Nanobody substitutions against ribosomal silencing factor RsfS

The target, RsfS from a Chloroflexota bacterium: MNTETELKEDSGLQSANLAYEIADDIQAENIARFNISTDCFYTDFAVIMTSQSSTHSRAICEQIESTLKSKGTKLHHKEGDHKSGWILLDYHDLVIHIFDKEARDFYEIEHVWPNRIQIGPITL

The starting binder, a nanobody (VHH): EVQLQASGGGLVQAGGSLRLSCAASRSIDGLPLWGWYRQAPGKQRELVASIVGIRFTNYPDSVKGRFAISRDNAENTVYLQMNSLKPEDTAVYYCNTKSTYREEFWGQGTQVTVSS

Predicted structure:
Amino acid sequence: MNTETELKEDSGLQSANLAYEIADDIQAENIARFNISTDCFYTDFAVIMTSQSSTHSRAICEQIESTLKSKGTKLHHKEGDHKSGWILLDYHDLVIHIFDKEARDFYEIEHVWPNRIQIGPITL
Amino acid sequence: EVQLQASGGGLVQAGGSLRLSCAASRSIDGLPLWGWYRQAPGKQRELVASIVGIRFTNYPDSVKGRFAISRDNAENTVYLQMNSLKPEDTAVYYCNTKSTYREEFWGQGTQVTVSS
Repeated sequence: MNTETELKEDSGLQSANLAYEIADDIQAENIARFNISTDCFYTDFAVIMTSQSSTHSRAICEQIESTLKSKGTKLHHKEGDHKSGWILLDYHDLVIHIFDKEARDFYEIEHVWPNRIQIGPITL
Repeated sequence: EVQLQASGGGLVQAGGSLRLSCAASRSIDGLPLWGWYRQAPGKQRELVASIVGIRFTNYPDSVKGRFAISRDNAENTVYLQMNSLKPEDTAVYYCNTKSTYREEFWGQGTQVTVSS
């Protein structure tokens, strides 16, 4: 039984995949995961999603923070809040962006990583 | 509204260093996107450093390895460290930020002149 040794997965990717699953479970939209290590020295992964309301943003943010904390992953820095339409969660080797629709379109944050590599599909 | 005060420019010899400061009029919490731009006479304004959050930095190839942007929340200030300066770095330098409420703010320029 060697499934763990066939592909080595670092804690940043595991956290990115978990954040993706949490956000999808609570119906966040257009959830995308990227490997950005080519463009960024300080972090390897980004997860970007669209919330449907300020209340939805808060729910997504709280569930992601709570679950990652329970797995021993500590938040390094947080900016914004659910009222602003943009929340940034910095977990060192992972950055998570929760946008409302208007903010997602306005900031186009993924374009700052021209060499980003999409991980799996973007949710609907 | 945020008011930004850019400072630290001056005259410096090629190969020298300067540190620019961009001091905000209030707490920079909620201002996750910062940039330094420069504009030489007759040229378009160009981005030379950006930071998202407290450490996600990006630089164009023309300055990568020579310039460093940093952010100090306690001082409400964003810095641009410029090393190995070249005459072609001569320009007016501007700082800029965007809030999480889709607001954009610009500082006044500070002149950097690099002599050969």

The site on the target includes strands carrying His76, His77, Glu79, Trp86 and Asp90, a helical region carrying Phe106, Tyr107 and Ile109, and a loop around Tyr42. In the starting binder, CDR1 rests on target Glu79 and Trp86, CDR2 spans the strands and the loop, and CDR3 meets target Ser84, Phe106 and Tyr107. Numbering runs sequentially along each chain, without an antibody scheme.

All structures here are modeled, and every effect on binding is an estimate that no experiment has checked. Each mutant is made from, and compared with, the baseline, meaning the best design so far.

What does N58M, in CDR2, do to the starting design?

Result: The mutant comes out about level in the prediction. Binder Asn58 only grazes target Val112, whereas the longer, nonpolar methionine lies against both Val112 and Pro114. The added contact brings no evident advantage, and Asn58 stays.

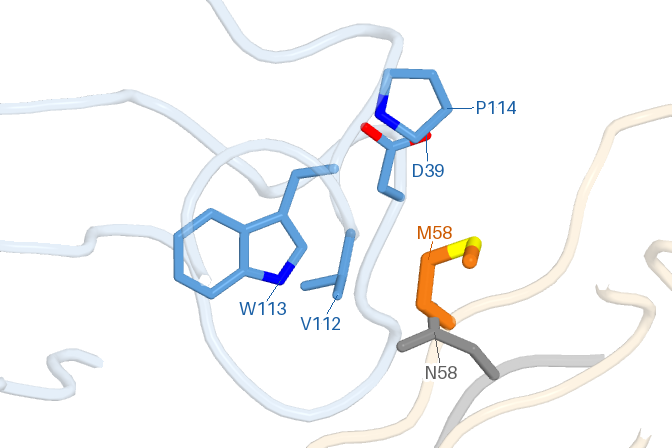
N58M near target Val112, Trp113 and Pro114, with the old side chain in gray, the new one in orange and target residues in blue. Dashes in these pictures mark polar contacts in a single prediction; the description keeps to bonds found in a majority of the models.

How does R55F, which puts an aromatic ring in place of a CDR2 charge, fare?

Result: The prediction puts it roughly even with the baseline. Binder Arg55 forms a salt bridge with target Asp90 and hydrogen bonds to the backbone of Tyr42 and His92. A phenylalanine side chain can do neither, but the mutant's placement is uncertain, so the tie is unexplained. Arg55 is retained.

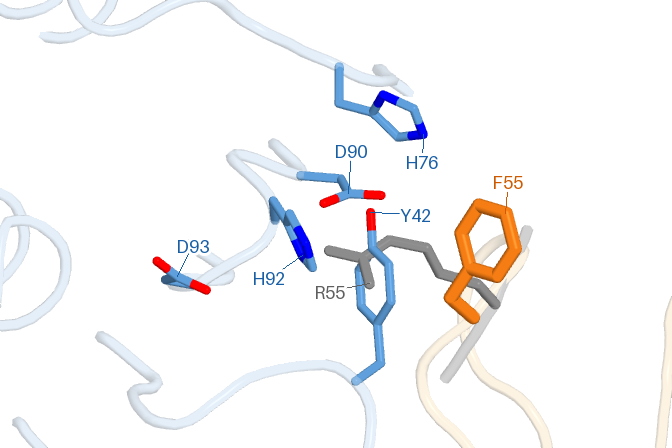
R55F with target Tyr42, Asp90 and His92.

What follows from S99V in CDR3?

Result: This mutant comes out behind in the prediction. The backbone of binder Ser99 hydrogen bonds to target Tyr107, and with valine the model finds no reliable binding arrangement. Valine branches close to the main chain and may disfavor the local loop shape.

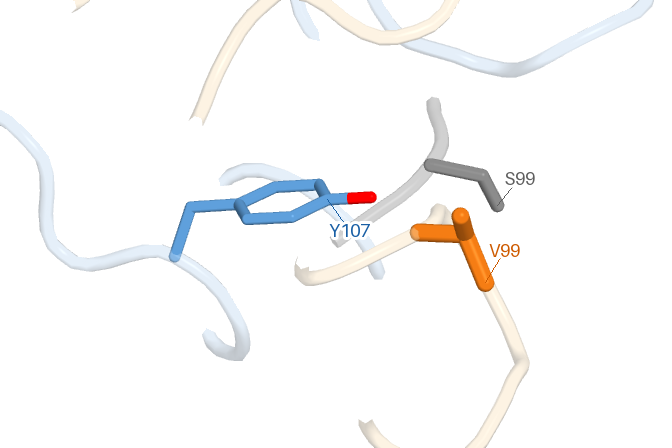
S99V laid onto the earlier design's pose, beside target Tyr107.

Does adding a hydroxyl through F56Y, in CDR2, matter?

Result: Little changes in the prediction, and Phe56 stays. Either ring sits against target Cys40, Thr43, Asp90 and Val95, and tyrosine adds a hydrogen bond to Asp90. Meanwhile binder Arg55 gives up its contacts with target His92 and bonds to His76, so the gains and losses may cancel.

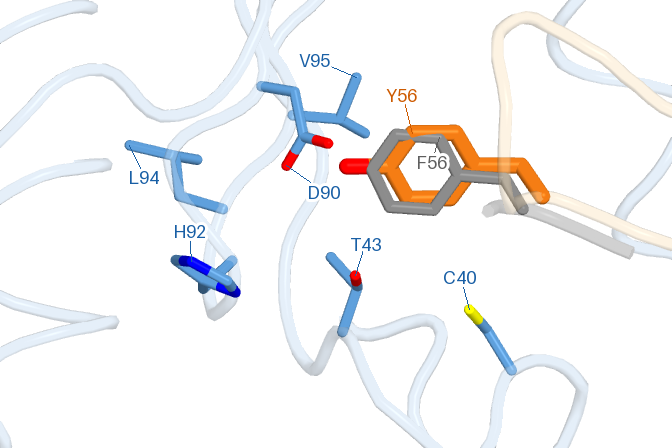
F56Y among target Cys40, Thr43, Asp90 and Val95.

Where does the CDR3 substitution R102V leave the design?

Result: It falls behind in the prediction. Binder Arg102 lies along target Phe106 and Tyr107, and its backbone bonds to Tyr107. The mutant cannot be placed with confidence. Valine plausibly lacks the reach to cover those rings, and it removes a positive charge facing an acidic target.

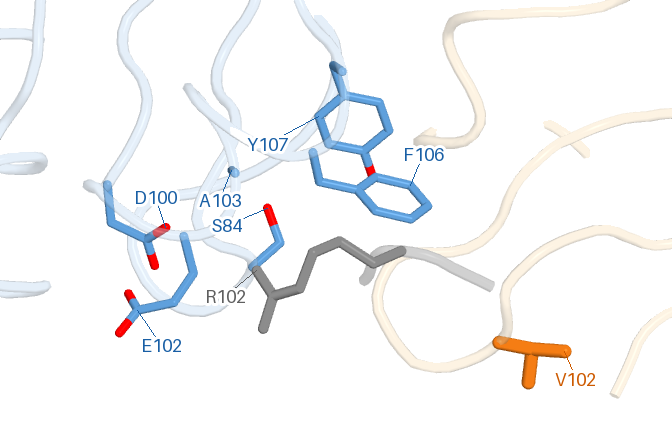
R102V laid onto the earlier design's pose, with target Asp100, Glu102, Phe106 and Tyr107.

What is the effect of I54M in CDR2?

Result: The two designs are about tied in the prediction, so Ile54 remains. Isoleucine touches target His76 and His77, and methionine only His77. Elsewhere, binder Asn58 gains a hydrogen bond to the backbone of target Val112, while binder Arg55 stops packing against target His92. A flexible nonpolar side chain of similar size seems acceptable.

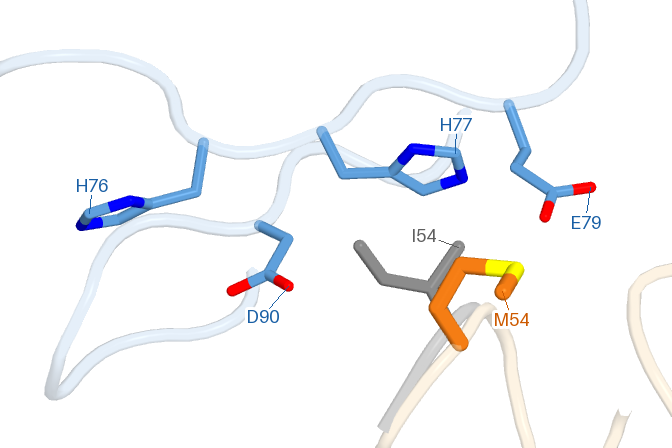
I54M beside target His76, His77 and Glu79.

How does the design respond to P32A in CDR1?

Result: The mutant comes out far ahead in the prediction and becomes the baseline. Alanine keeps proline's contacts with target Glu79 and Trp86. New hydrogen bonds appear elsewhere, from binder Asn58 to the backbone of target Val112 and from binder Tyr101 to target Asp81. Removing proline's backbone constraint may let the binder settle more comfortably.

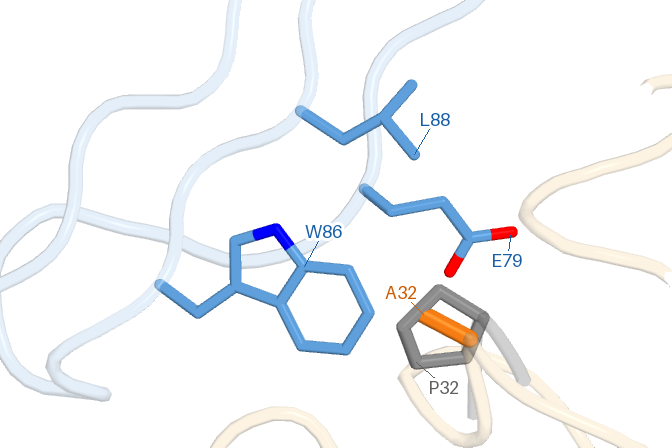
P32A with target Glu79, Trp86 and Leu88.

With Ala32 in place, what does I54A do?

Result: It lands far behind in the prediction. Alanine still touches target His77, as isoleucine does in this baseline, but the backbone of binder Gly30 loses its hydrogen bond to target Glu79. A lone methyl group probably fills too little space against the strand.

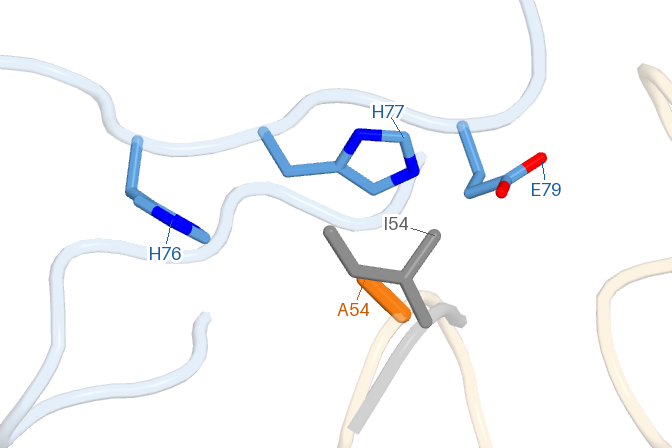
I54A next to target His76, His77 and Glu79.

And what of a larger side chain there, I54F?

Result: Phenylalanine comes out behind in the prediction. Contact with target His77 persists, but binder Arg55 no longer bonds to the backbone of target Tyr42. The broad, rigid ring may fit less well than an aliphatic chain.

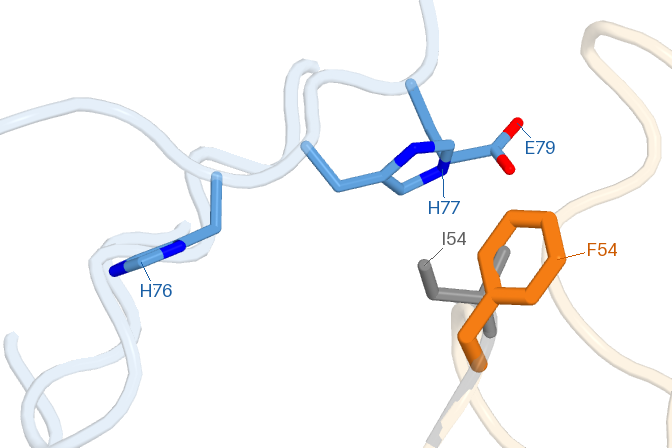
I54F alongside target His76, His77 and Glu79.

What happens when G53H gives a CDR2 glycine a side chain?

Result: The prediction places this mutant behind. Binder Gly53 just brushes target Glu79 and Leu88, while histidine presses against both and against Trp86. The binder shifts, gaining contacts with target Tyr107, Ile109 and Val112, but its Gly30 and Ala32 let go of target Glu79 and its Ile54 leaves target His77. Making room for the ring appears to displace its neighbors.

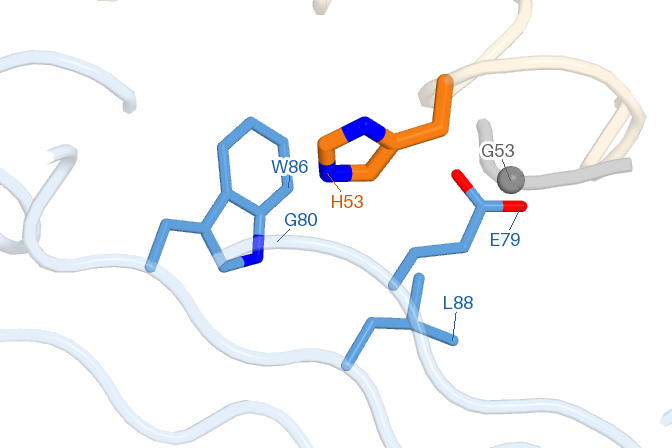
G53H with target Glu79, Trp86 and Leu88.

How does S99R, which adds a positive charge to CDR3, compare?

Result: It comes out far behind in the prediction. The baseline has the backbone bond from binder Ser99 to target Tyr107, whereas the mutant has no dependable pose, so contacts cannot show the cause. The target's overall acidity is apparently not enough to make arginine suitable here.

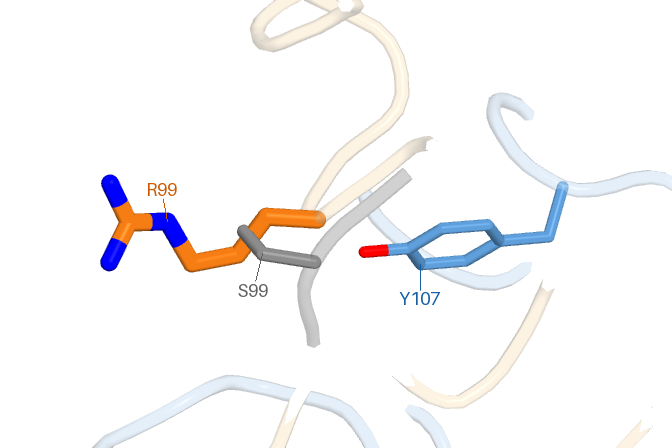
S99R laid onto the earlier design's pose, near target Tyr107.

Does moving the side-chain branch with I54L make a difference?

Result: Leucine runs about even in the prediction, and Ile54 is kept. Both touch target His77. The bond from binder Arg55 to the backbone of target Tyr42 disappears, as in I54F, so that loss alone is unlikely to explain phenylalanine's setback. Size and shape fit the pattern better.

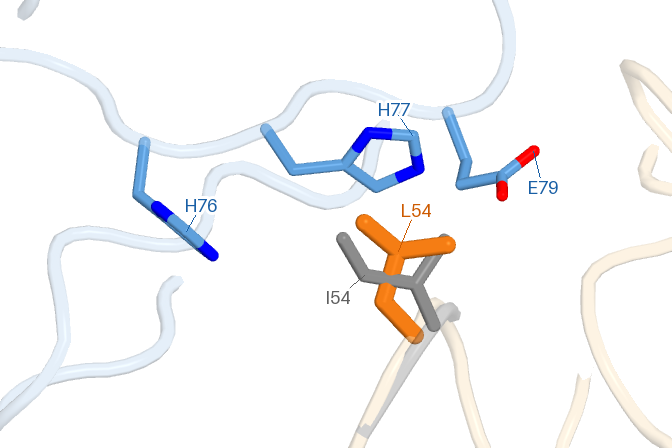
I54L near target His76, His77 and Glu79.

What does G53D do in CDR2?

Result: The mutant drops far behind in the prediction, with no trustworthy pose. Where glycine lightly meets target Glu79 and Leu88, aspartate would put bulk and negative charge beside a carboxylate and a nonpolar side chain. Crowding and repulsion are both plausible causes.

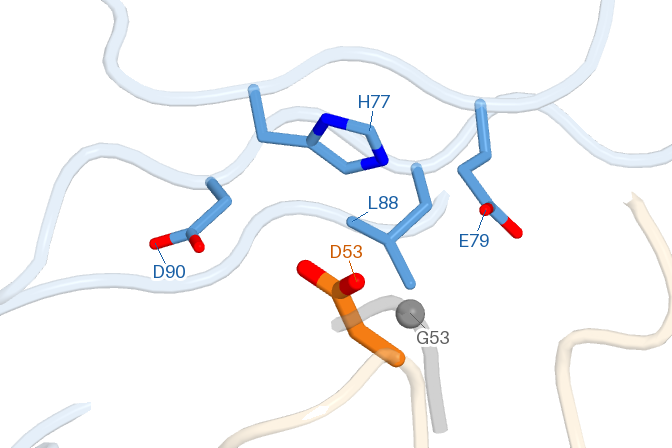
G53D with target His77, Glu79, Leu88 and Asp90.

How does L33I, an exchange of isomers in CDR1, turn out?

Result: It comes out far ahead in the prediction and joins P32A in the baseline. Binder Leu33 rests on target Trp86, while isoleucine also reaches Tyr107 and Ile109. The pose shifts, and binder Leu31 settles on target Glu79, Gly80 and Trp86 as binder Gly30 and Ala32 lose their contacts there. The gain may come from nonpolar packing that links the strand and helical surfaces.

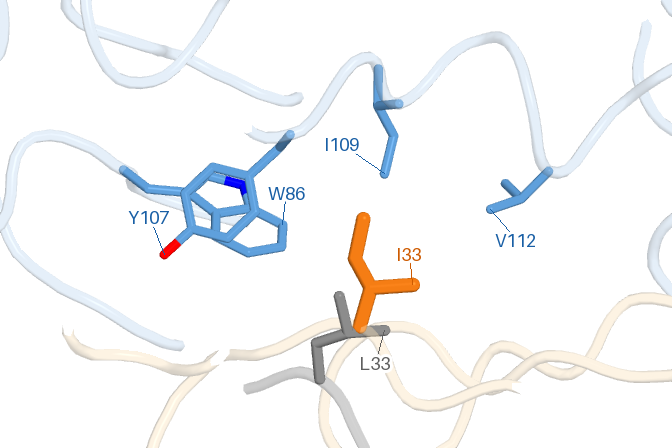
L33I among target Trp86, Tyr107, Ile109 and Val112.

On this baseline, what comes of E104M in CDR3?

Result: The prediction leaves it far behind. Binder Glu104 lies against target Phe106, but methionine finds no consistent partner. The binder shifts, with Leu31 losing its packing and Gly30 and Ala32 resuming their earlier contacts. This suggests that Glu104 helps maintain the orientation seen after L33I.

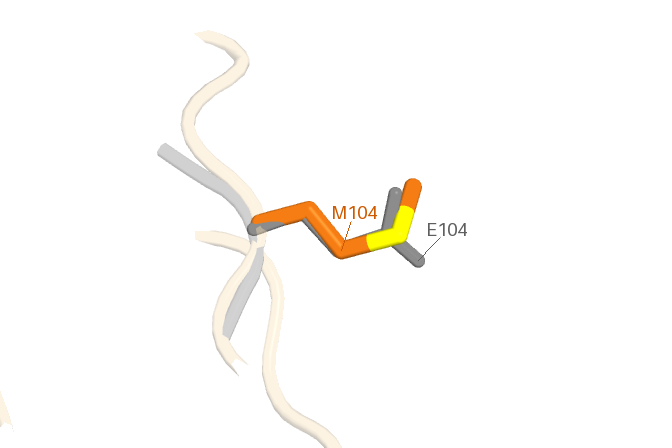
E104M with the old binder laid onto the new pose and no target residue close enough to draw.

What is the outcome of G53Y in CDR2?

Result: Tyrosine trails far behind in the prediction. Its ring packs against target Glu79, Trp86 and Leu88, where glycine makes hardly any contact, and the backbone of binder Thr100 gains a bond to target Tyr107. However, binder Leu31 loses target Gly80, binder Val52 loses target Val112, and the backbone of binder Ile54 loses its bond to target Glu79. As with histidine, bulk seems to cost the neighbors their fit.

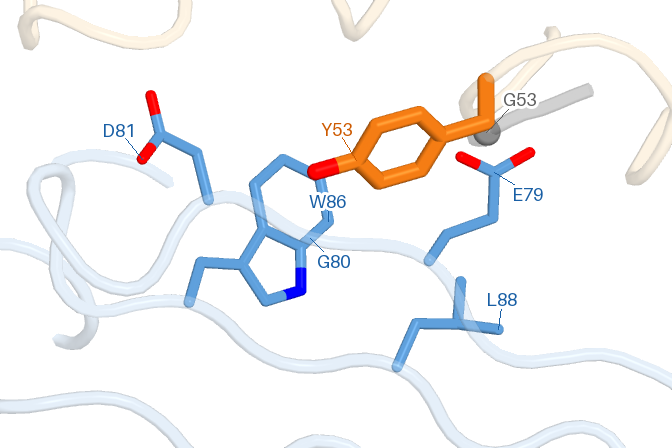
G53Y beside target Glu79, Gly80, Trp86 and Leu88.

Where does S99W, in CDR3, stand?

Result: It comes out about level in the prediction, and Ser99 stays. Tryptophan preserves the backbone bond to target Tyr107. Other contacts are traded: binder Arg102, for example, loses its salt bridge to target Asp100 but gains a backbone bond to Tyr107. Although the baselines differ, size alone seems not to explain the valine and arginine results.

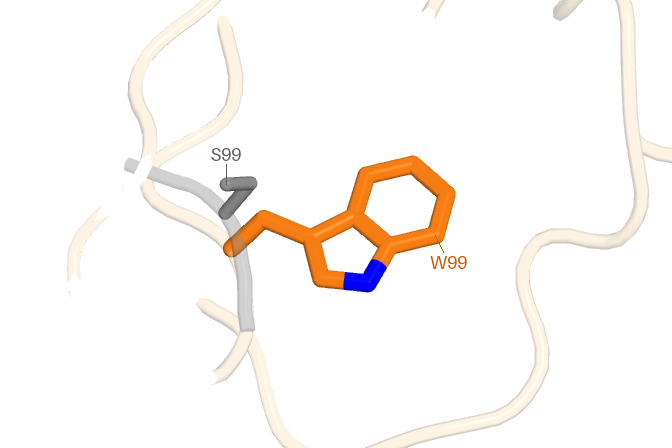
S99W, with no target residue near enough to be drawn.

What does E104I, a branched nonpolar substitution in CDR3, do?

Result: This mutant comes out far behind in the prediction. Isoleucine keeps glutamate's contact with target Phe106, yet the binder shifts as it does with methionine, exchanging its Leu31 contacts for those of Gly30 and Ala32. Touching Phe106 is apparently insufficient. Glutamate's charge or polarity may matter, though the contacts do not show how.

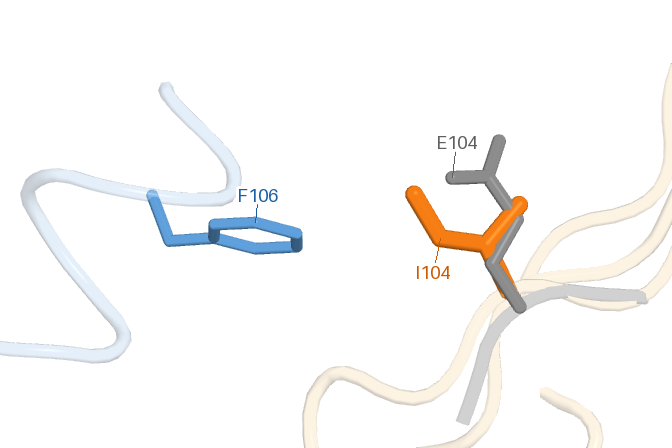
E104I near target Phe106, with the old binder laid onto the new pose.

The best design overall carries P32A and L33I and comes out far ahead of the start in the prediction, with a confidently modeled interface.

Its sequence: EVQLQASGGGLVQAGGSLRLSCAASRSIDGLAIWGWYRQAPGKQRELVASIVGIRFTNYPDSVKGRFAISRDNAENTVYLQMNSLKPEDTAVYYCNTKSTYREEFWGQGTQVTVSS

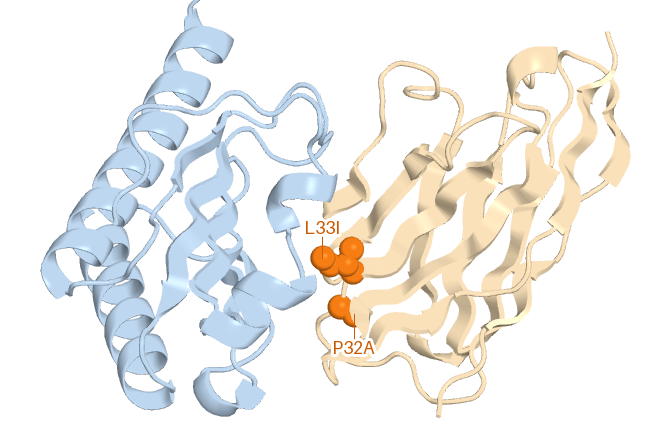
The whole final complex, with the target in pale blue, the binder in pale orange and the side chains of binder Ala32 and Ile33 as orange spheres.

Against this target, the predictions favor nonpolar coverage of Trp86 and its surroundings. Binder Leu31, Ile33 and Val52 share that ring, with Ile33 extending to target Tyr107 and Ile109, and alanine is preferred to proline at binder position 32. In CDR2, they favor a medium nonpolar side chain at position 54 against target His77, and either phenylalanine or tyrosine serves at position 56 against target Cys40, Thr43 and Val95.

In CDR3, the favored design lays the long, positive side chains of Lys98 and Arg102 across target Phe106 and Tyr107. Lys98 forms a salt bridge with target Glu108, and Arg102 does so with target Asp100 and Glu102. Glutamate is preferred at binder position 104, and serine or tryptophan at position 99 keeps the backbone bond to target Tyr107.

The predictions disfavor bulky or acidic replacements for binder Gly53, alanine or phenylalanine at 54, valine or arginine at 99, valine at 102, and methionine or isoleucine at 104. Extra contacts at one position are a poor guide by themselves, since what happens to the rest of the interface appears to matter as much.